# Substitutions in a minibinder against the bacterial ATP synthase epsilon chain

Target, the bacterial ATP synthase epsilon chain: MNNASFPLNIVTPAKIVKKDITYIRVKDETGFFGILKGHANFLTVLAPSLVYYTDSSGKEIFLAIDEGLLSVREGTVTITSKEVFESDDAEKLAEIIDNTLAKRDKSEMAFREMFEGIERSFMEKTIKLVKGRA

Starting binder: MKFFDDLRKELLEKAEELAKNEERREQAKSLLSEFVDELEEQTIKSGLLSQNEDETLEIVEAFAIYMANKILGVIIEEEKKEAS

Backbone model:
């Protein structure tokens, strides 16, 4: 069987991880969906979830993704998130997620502080505008 | 920055596609444009671009899409209530 492979990049503030994969299943606002080689260019926001990809040997690797972006550009899939963790053991990955929240670096704290402030502000504005009849 | 100009265009196009009522569509576009302005200002002020521009912009783009979906979701839900 010939499973065509394509690049997956996982980008966080701390590092960039590059893999060759044959399939990845992710979750956005519409639910779970899969990506194979040759998928058209697109951009979507990933929901917090435990998802997976299949490497070139057929092995499933689990990913814990909090919130992030998935893009497909010229055949390359890129996942960008503040935190992404991988393991072949889903229970261990749950422990890693808990422990990683305790290990923050300065740039990640800066992103979180900025994003939390903006989110609070604009969700407040949106709700007031929609309900306030201003 | 061109990155934020392109981002604004993409988000406004999404609002144009998803909001059916003209008044609600303009509310969404106004909110999204203001959001992109604030995101750009805060991203530049943070100093994160000078550390690693490509990684920073990818993370900022992810947050922007996340926020756009939340903002549009609220407006479209209210639009549906008004239609029924």
């Amino acid at each position: 069987m010939n499973n065509a492979s394509f690049p997956l990049n996982i980008v966080t503030p701390a590092k960039i991880v590059k893999k060759d994969i044959t399939y990845i299943r992710v979750k956005d606002e519409t639910g779970f969906f899969g990506i194979l080689k040759g998928h058209a260019n697109f951009l979507t926001v990933l929901a917090p979830s435990l998802v997976y990809y299949t490497d070139s040997s057929g092995k499933e690797i689990f990913l814990a993704i909090d919130e992030g972006l998935l893009s497909v550009r010229e055949g390359t899939v890129t996942i960008t998130s503040k935190e992404v963790f991988e393991s072949d053991d889903a229970e261990k990955l749950a422990e890693i997620i808990d422990n990683t929240l305790a290990k923050r670096d300065k740039s990640e704290m800066a992103f979180r502080e900025m994003f939390e402030g903006i989110e609070r502000s604009f969700m407040e504005k949106t709700i007031k505008l929609v309900k306030g009849r201003a | 920055m061109k990155f934020f100009d392109d981002l604004r265009k993409e988000l406004l196009e999404k609002a144009e596609e998803l909001a059916k009522n003209e008044e609600r569509r303009e509310q969404a576009k106004s909110l999204l444009s203001e959001f992109v302005d604030e995101l750009e200002e805060q991203t530049i002020k943070s100093g994160l671009l000078s550390q690693n521009e490509d990684e920073t912009l990818e993370i900022v783009e992810a947050f922007a899409i996340y926020m756009a979906n939340k903002i549009l979701g609220v407006i479209i839900e209210e639009e549906k209530k008004e239609a029924s």

All structures and effects on binding were computational predictions, not measurements.

## Step 1: Glu58Gly

The Glu58Gly substitution was predicted to spare affinity relative to the starting binder, which remained the reference, or best design so far. The pose shifted, but neither residue at this helix 3 position held a steady target contact.

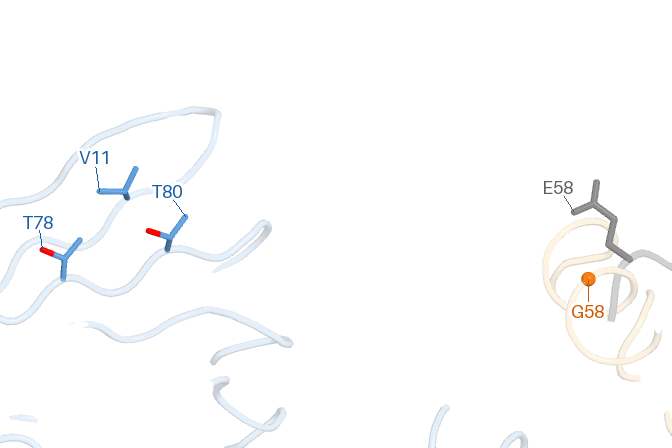
Glu58Gly, with the old residue gray, the new one orange, and target Val11, Thr78 and Thr80 blue. Here and below, any dashes link polar atoms that lie close in one sampled model; the text follows the consensus of the predictions, so the two can differ.

## Step 2: Glu58Ala

With Glu58Ala, modelled binding was essentially unaffected. The pose moved again and alanine found no lasting partner, suggesting that this side chain mattered little. Glu58 stayed.

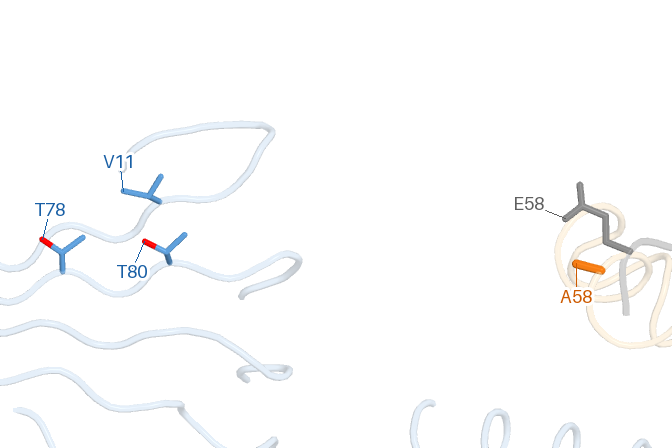
Glu58Ala with target Val11, Thr78 and Thr80.

## Step 3: Val60Ser

For Val60Ser, the computed verdict was strongly stabilizing for binding, and the variant became the reference. Valine in helix 3 had grazed target Phe111 and Phe115, while serine grazed only Phe115. Elsewhere, binder Leu31 gained packing on target Lys125 and binder Glu77 on target Leu43, although binder Glu17 approached the like-charged target Glu74. The local contacts did not explain so large a gain; the smaller, polar side chain may have let the helices settle differently.

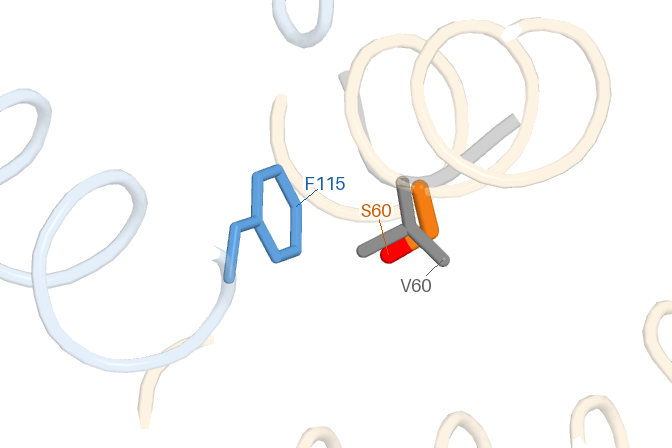
Val60Ser with target Phe115, the old binder laid onto the new pose.

## Step 4: Lys70Tyr

Predicted affinity after Lys70Tyr stood below that of the reference, so lysine was retained. From helix 3, it had formed a salt bridge with target Glu119 and rested against Met123. Tyrosine kept the Met123 contact and reached target Leu69 and Thr80, but the added packing apparently could not replace the charge pair. Binder Arg24 and Ile75 also lost contacts.

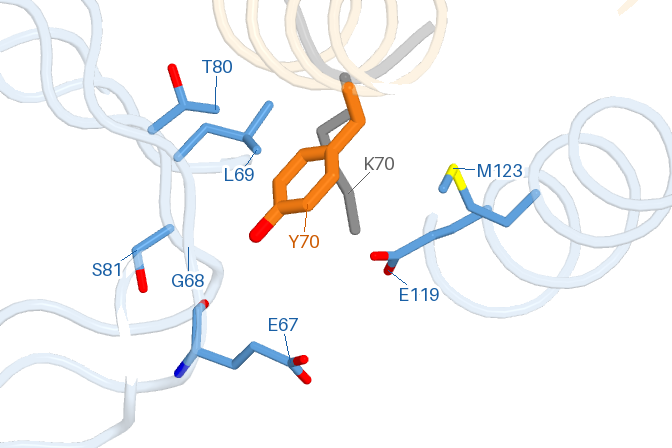
Lys70Tyr with target Leu69, Thr80, Glu119 and Met123.

## Step 5: Glu23Arg/Ile59Arg/Lys80Arg

The modelled interaction of the Glu23Arg/Ile59Arg/Lys80Arg variant gained strength over the reference, and all three substitutions were carried forward. Arg59 in helix 3 preserved isoleucine's packing against target Phe111 and Phe115 and added a salt bridge to Glu108. Arginine suits such a site because its long stem can lie on aromatic rings while its tip reaches an acid. Binder position 23 lost its salt bridge to target Arg133, and position 80 made no steady contact either way. Arg59 was a plausible contributor, though not isolated here.

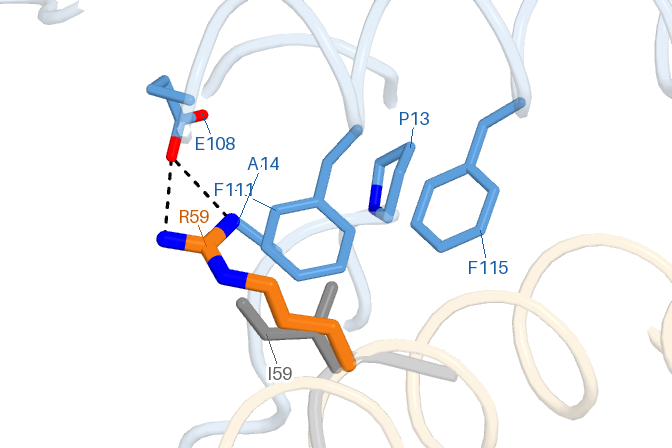
Ile59Arg with target Glu108, Phe111 and Phe115.

## Step 6: Arg24Glu/Leu39Arg/Val74Leu

Arg24Glu/Leu39Arg/Val74Leu was predicted to leave the binder far less able to bind, and was dropped. In helix 2, Glu24 lost arginine's packing on target Val130 and its hydrogen bond to that residue's backbone. Arg39 gave up leucine's contact with target Phe115 and only skimmed Met114 and Ile118, bringing charge near a nonpolar patch. Leu74 kept target Thr126 but exchanged Val130 for Met123 and Ile127. Any of these could have contributed.

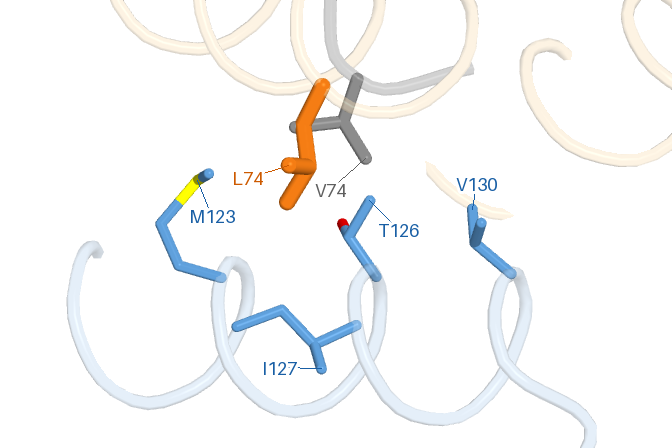
Val74Leu with target Met123, Thr126, Ile127 and Val130.

## Step 7: Arg59Ile/Ser60Val/Arg80Lys

The Arg59Ile/Ser60Val/Arg80Lys substitutions severely compromised predicted affinity and were not kept. Ile59 still lay against target Phe111 and Phe115 but could not pair with Glu108. Binder positions 60 and 80 showed no change in contacts, while Leu18, Leu39 and Glu55 lost packing. Since all three restored starting residues, the decline agreed with steps 3 and 5.

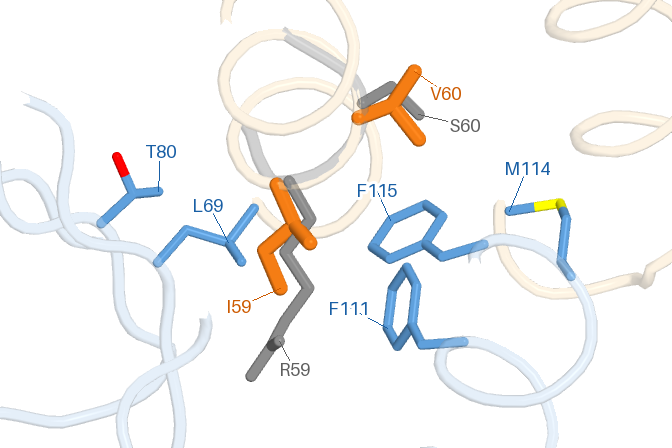
Arg59Ile/Ser60Val with target Phe111, Met114 and Phe115, the old binder laid onto the new pose.

## Step 8: Gln27Tyr/Leu31Ser/Ile65Val

With Gln27Tyr/Leu31Ser/Ile65Val, computed binding was about the same, and the reference stood. Ser31 surrendered leucine's packing on target Lys125, Thr126 and Leu129. Tyr27, a turn away in helix 2, may have compensated by covering the latter two and hydrogen bonding to the Lys125 backbone. Val65, like isoleucine, sat against target strand residues Val11 and Ile16.

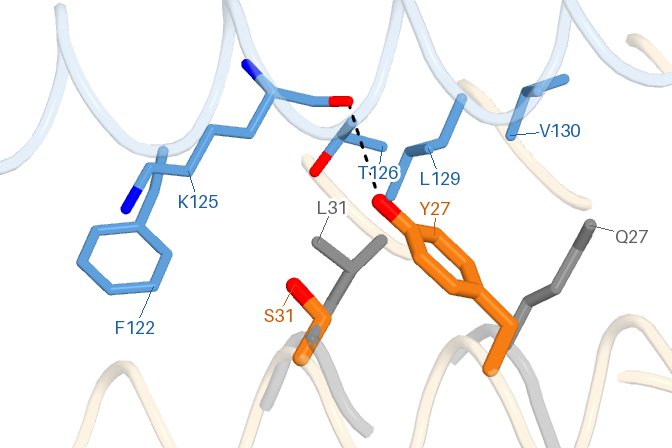
Gln27Tyr/Leu31Ser with target Phe122, Lys125, Thr126 and Leu129.

## Step 9: Leu18Glu/Ser50Glu/Glu78Ala

For Leu18Glu/Ser50Glu/Glu78Ala, the predicted verdict was stabilizing for binding, making this the new reference. Glu18 in helix 1 leaned on target Arg73 as leucine had, perhaps with better charge complementarity, although no salt bridge appeared. Binder loop position 50 still had no steady partner. Ala78 kept the contact with target Val130 but lost a salt bridge to Lys131. The contacts offered no clear explanation for the gain.

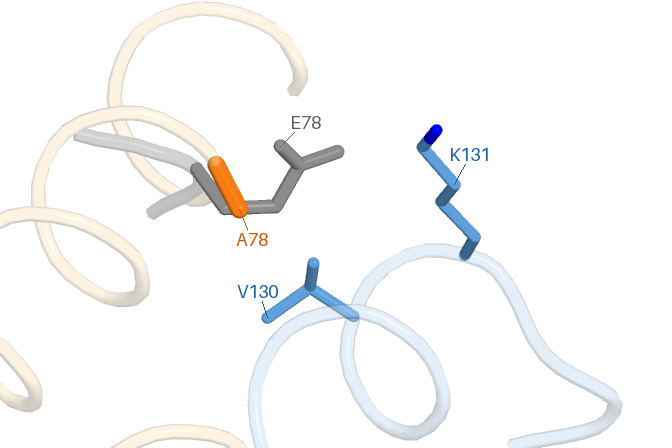
Glu78Ala with target Val130 and Lys131.

## Step 10: Glu34Asp

Expected affinity after Glu34Asp stood roughly level with that of the reference, which was retained. The shorter acid in helix 2 still touched target Phe122 but no longer paired with Lys125, suggesting that this salt bridge was dispensable.

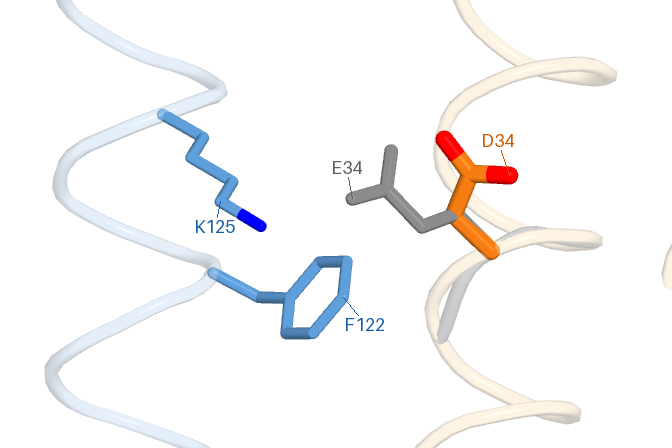
Glu34Asp with target Phe122 and Lys125.

## Step 11: Leu31Gln/Phe63Met/Lys70Phe

The modelled interaction of Leu31Gln/Phe63Met/Lys70Phe lost much strength against the reference, and the variant was set aside. Gln31 replaced packing on target Thr126 with a hydrogen bond. Met63 kept target Pro13 and Phe115 but left Ile118 and Glu119, which the aromatic ring had covered, for Phe111 and Met114. Phe70 lost the salt bridge to target Glu119, echoing step 4, though its share of the decline was uncertain.

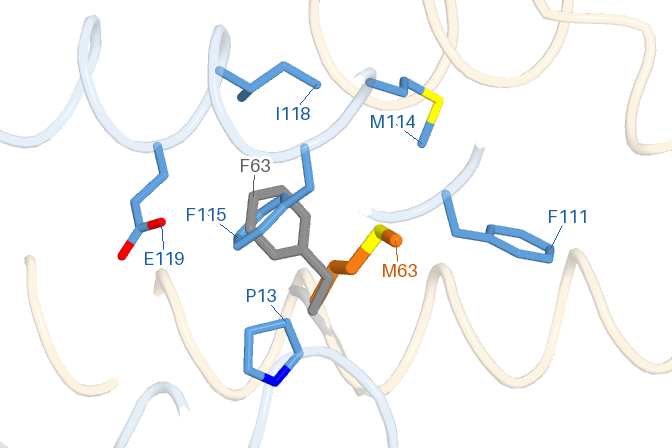
Phe63Met with target Pro13, Phe111, Met114, Phe115, Ile118 and Glu119.

## Step 12: Arg23Ile/Thr56Trp/Arg59Ile

Arg23Ile/Thr56Trp/Arg59Ile was expected to leave the binder about as able to bind, and was not adopted. Ile23 lost only a glancing contact with target Ala134. Ile59 forfeited the salt bridge to target Glu108, while Trp56 extended threonine's coverage of target Phe111 onto Met114 and Phe115. The broad indole ring may have offset the missing charge pair.

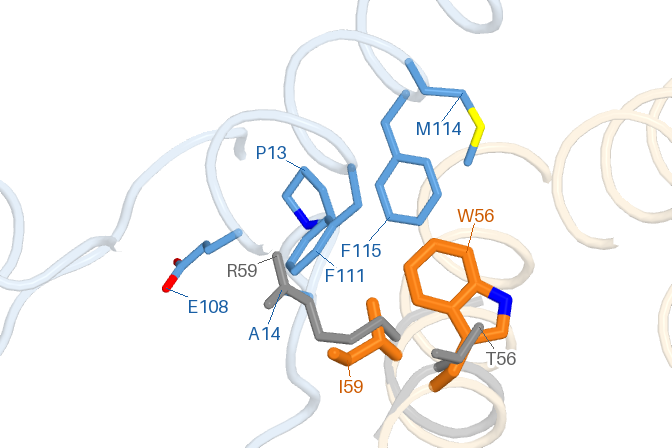
Thr56Trp/Arg59Ile with target Glu108, Phe111, Met114 and Phe115.

## Step 13: Glu17Asn/Gln27Phe/Phe35Trp

The Glu17Asn/Gln27Phe/Phe35Trp substitutions sharply reduced computed affinity and were discarded. Asn17 gained a backbone hydrogen bond with target Arg73, Phe27 kept target Leu129, and Trp35 kept target Ile118 and Phe122. Elsewhere, binder Arg24 lost packing on target Val130, and binder Leu31 traded target Leu129 for Phe122 and Lys125. Added bulk may have disturbed helix 2, but the contacts did not account for the size of the loss.

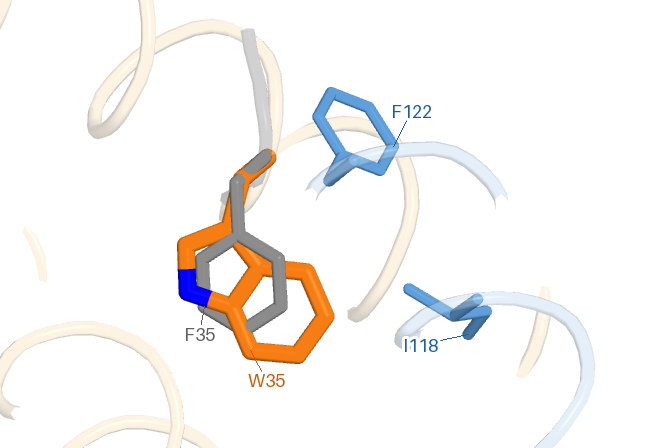
Phe35Trp with target Ile118 and Phe122.

## Step 14: Arg59Glu

With Arg59Glu, predicted binding suffered, so arginine stayed. Glutamate still lay against target Phe111 and Phe115 but lost the Ala14 contact and the Glu108 salt bridge. This lone substitution suggested that charge mattered here, since an acid cannot pair with Glu108 and may be repelled by it.

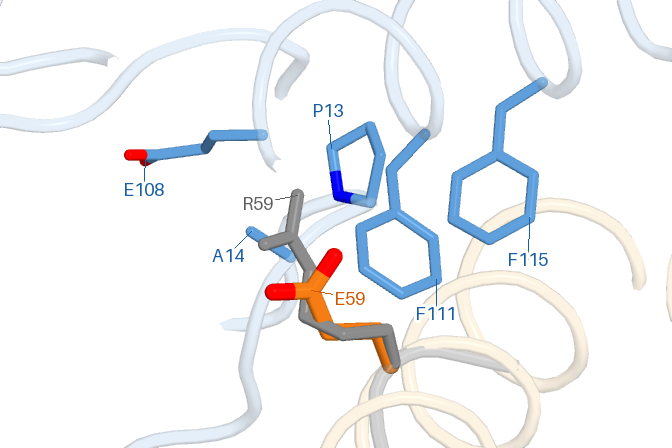
Arg59Glu with target Ala14, Glu108, Phe111 and Phe115.

## Step 15: Glu18Leu/Arg23Lys/Arg59Thr

For Glu18Leu/Arg23Lys/Arg59Thr, the computed verdict was destabilizing for binding, and the reference was unchanged. Leu18 remained on target Arg73, and Lys23 gained packing on target Ala134 and a hydrogen bond to its backbone. Thr59 lost target Ala14 and Glu108, as glutamate had. That loss was a plausible cause, although reverting binder position 18 could also have counted.

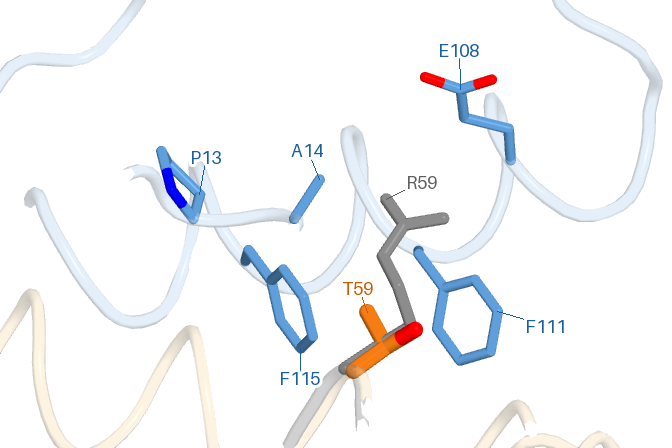
Arg59Thr with target Ala14, Glu108, Phe111 and Phe115.

## Step 16: Tyr66Trp/Asn69Leu/Lys70Arg

Predicted affinity after Tyr66Trp/Asn69Leu/Lys70Arg stood far below that of the reference, and none was kept. Tyr66 had spanned target Thr12, Pro13, Thr80, Ser81 and Lys82 while hydrogen bonding to Glu119. Tryptophan preserved the packing but bonded to the Ser81 backbone instead. Leu69 lost asparagine's hydrogen bond to target Thr80, whereas Arg70 maintained the salt bridge to target Glu119. The altered hydrogen bonds were possible causes, but no substitution was isolated.

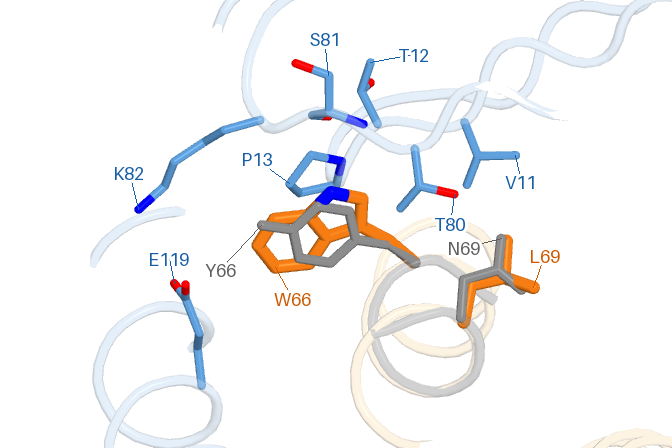
Tyr66Trp/Asn69Leu with target Val11, Thr80, Ser81 and Glu119.

## Step 17: Phe35Gly/Ile65Leu/Ala78Val

The modelled interaction of Phe35Gly/Ile65Leu/Ala78Val roughly kept the strength of the reference, without replacing it. Gly35 gave up packing on target Ile118 and Phe122, but binder Glu38 and Leu39 picked up Ile118, possibly compensating. Leu65 retained target Val11 and Ile16, and Val78 retained target Val130. Binder Arg24 lost its hold on Val130, so that contact was apparently not essential.

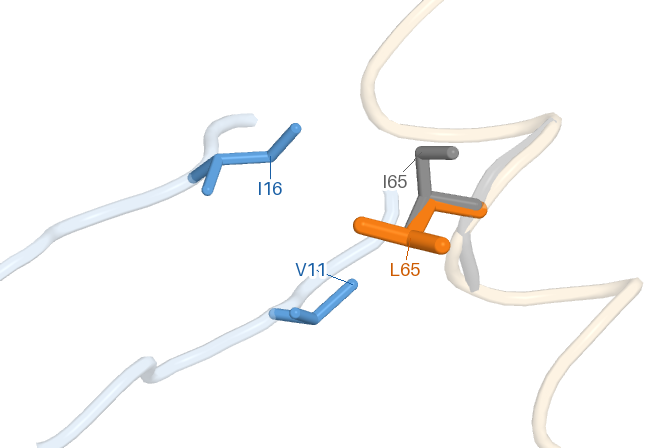
Ile65Leu with target Val11 and Ile16.

## Final design

The best design was the reference from step 9, carrying Leu18Glu/Glu23Arg/Ser50Glu/Ile59Arg/Val60Ser/Glu78Ala/Lys80Arg. Its interface was confidently modelled, and its predicted binding was far better than at the start.

Final binder: MKFFDDLRKELLEKAEEEAKNERRREQAKSLLSEFVDELEEQTIKSGLLEQNEDETLERSEAFAIYMANKILGVIIEAERKEAS

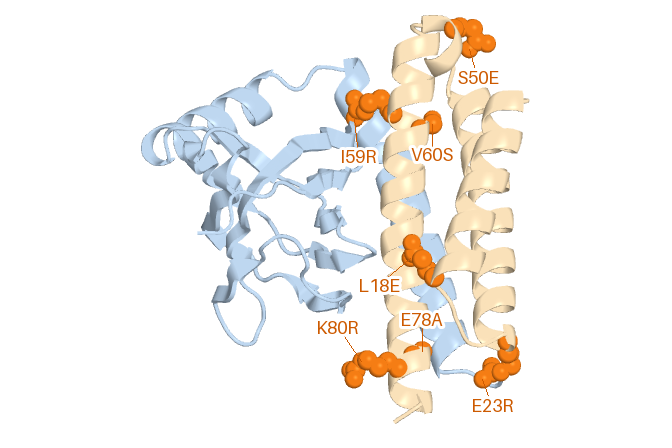
The final complex, with the target pale blue, the binder pale orange and side chains differing from the start as orange spheres.

## What this target wants from a binder

The predictions favored nonpolar coverage of the target's helical face from Phe111 to Val130, supplied by binder residues including Leu31, Leu39, Phe63, Met67 and Val74. Alongside it, they favored long, positive side chains: binder Arg59 for target Glu108 and binder Lys70 for target Glu119, each supported by a single substitution. Serine in place of valine at binder position 60 gave the only large gain, despite minimal target contact.

Toward the target's strands, the favored design had an aliphatic residue at position 65 and hydrogen-bonding side chains at Tyr66 and Asn69, though this evidence came from combined substitutions. Binder positions 34 and 58 tolerated the changes tried, and smaller residues at 31 or 35 were accepted when neighbors took up contacts.

The predictions argued against an acid at binder position 59 and an aromatic ring at 70. Less certainly, they disfavored charge at 39, losing the ring at 63, extra bulk at 35, and disturbing the hydrogen bonds at 66 and 69.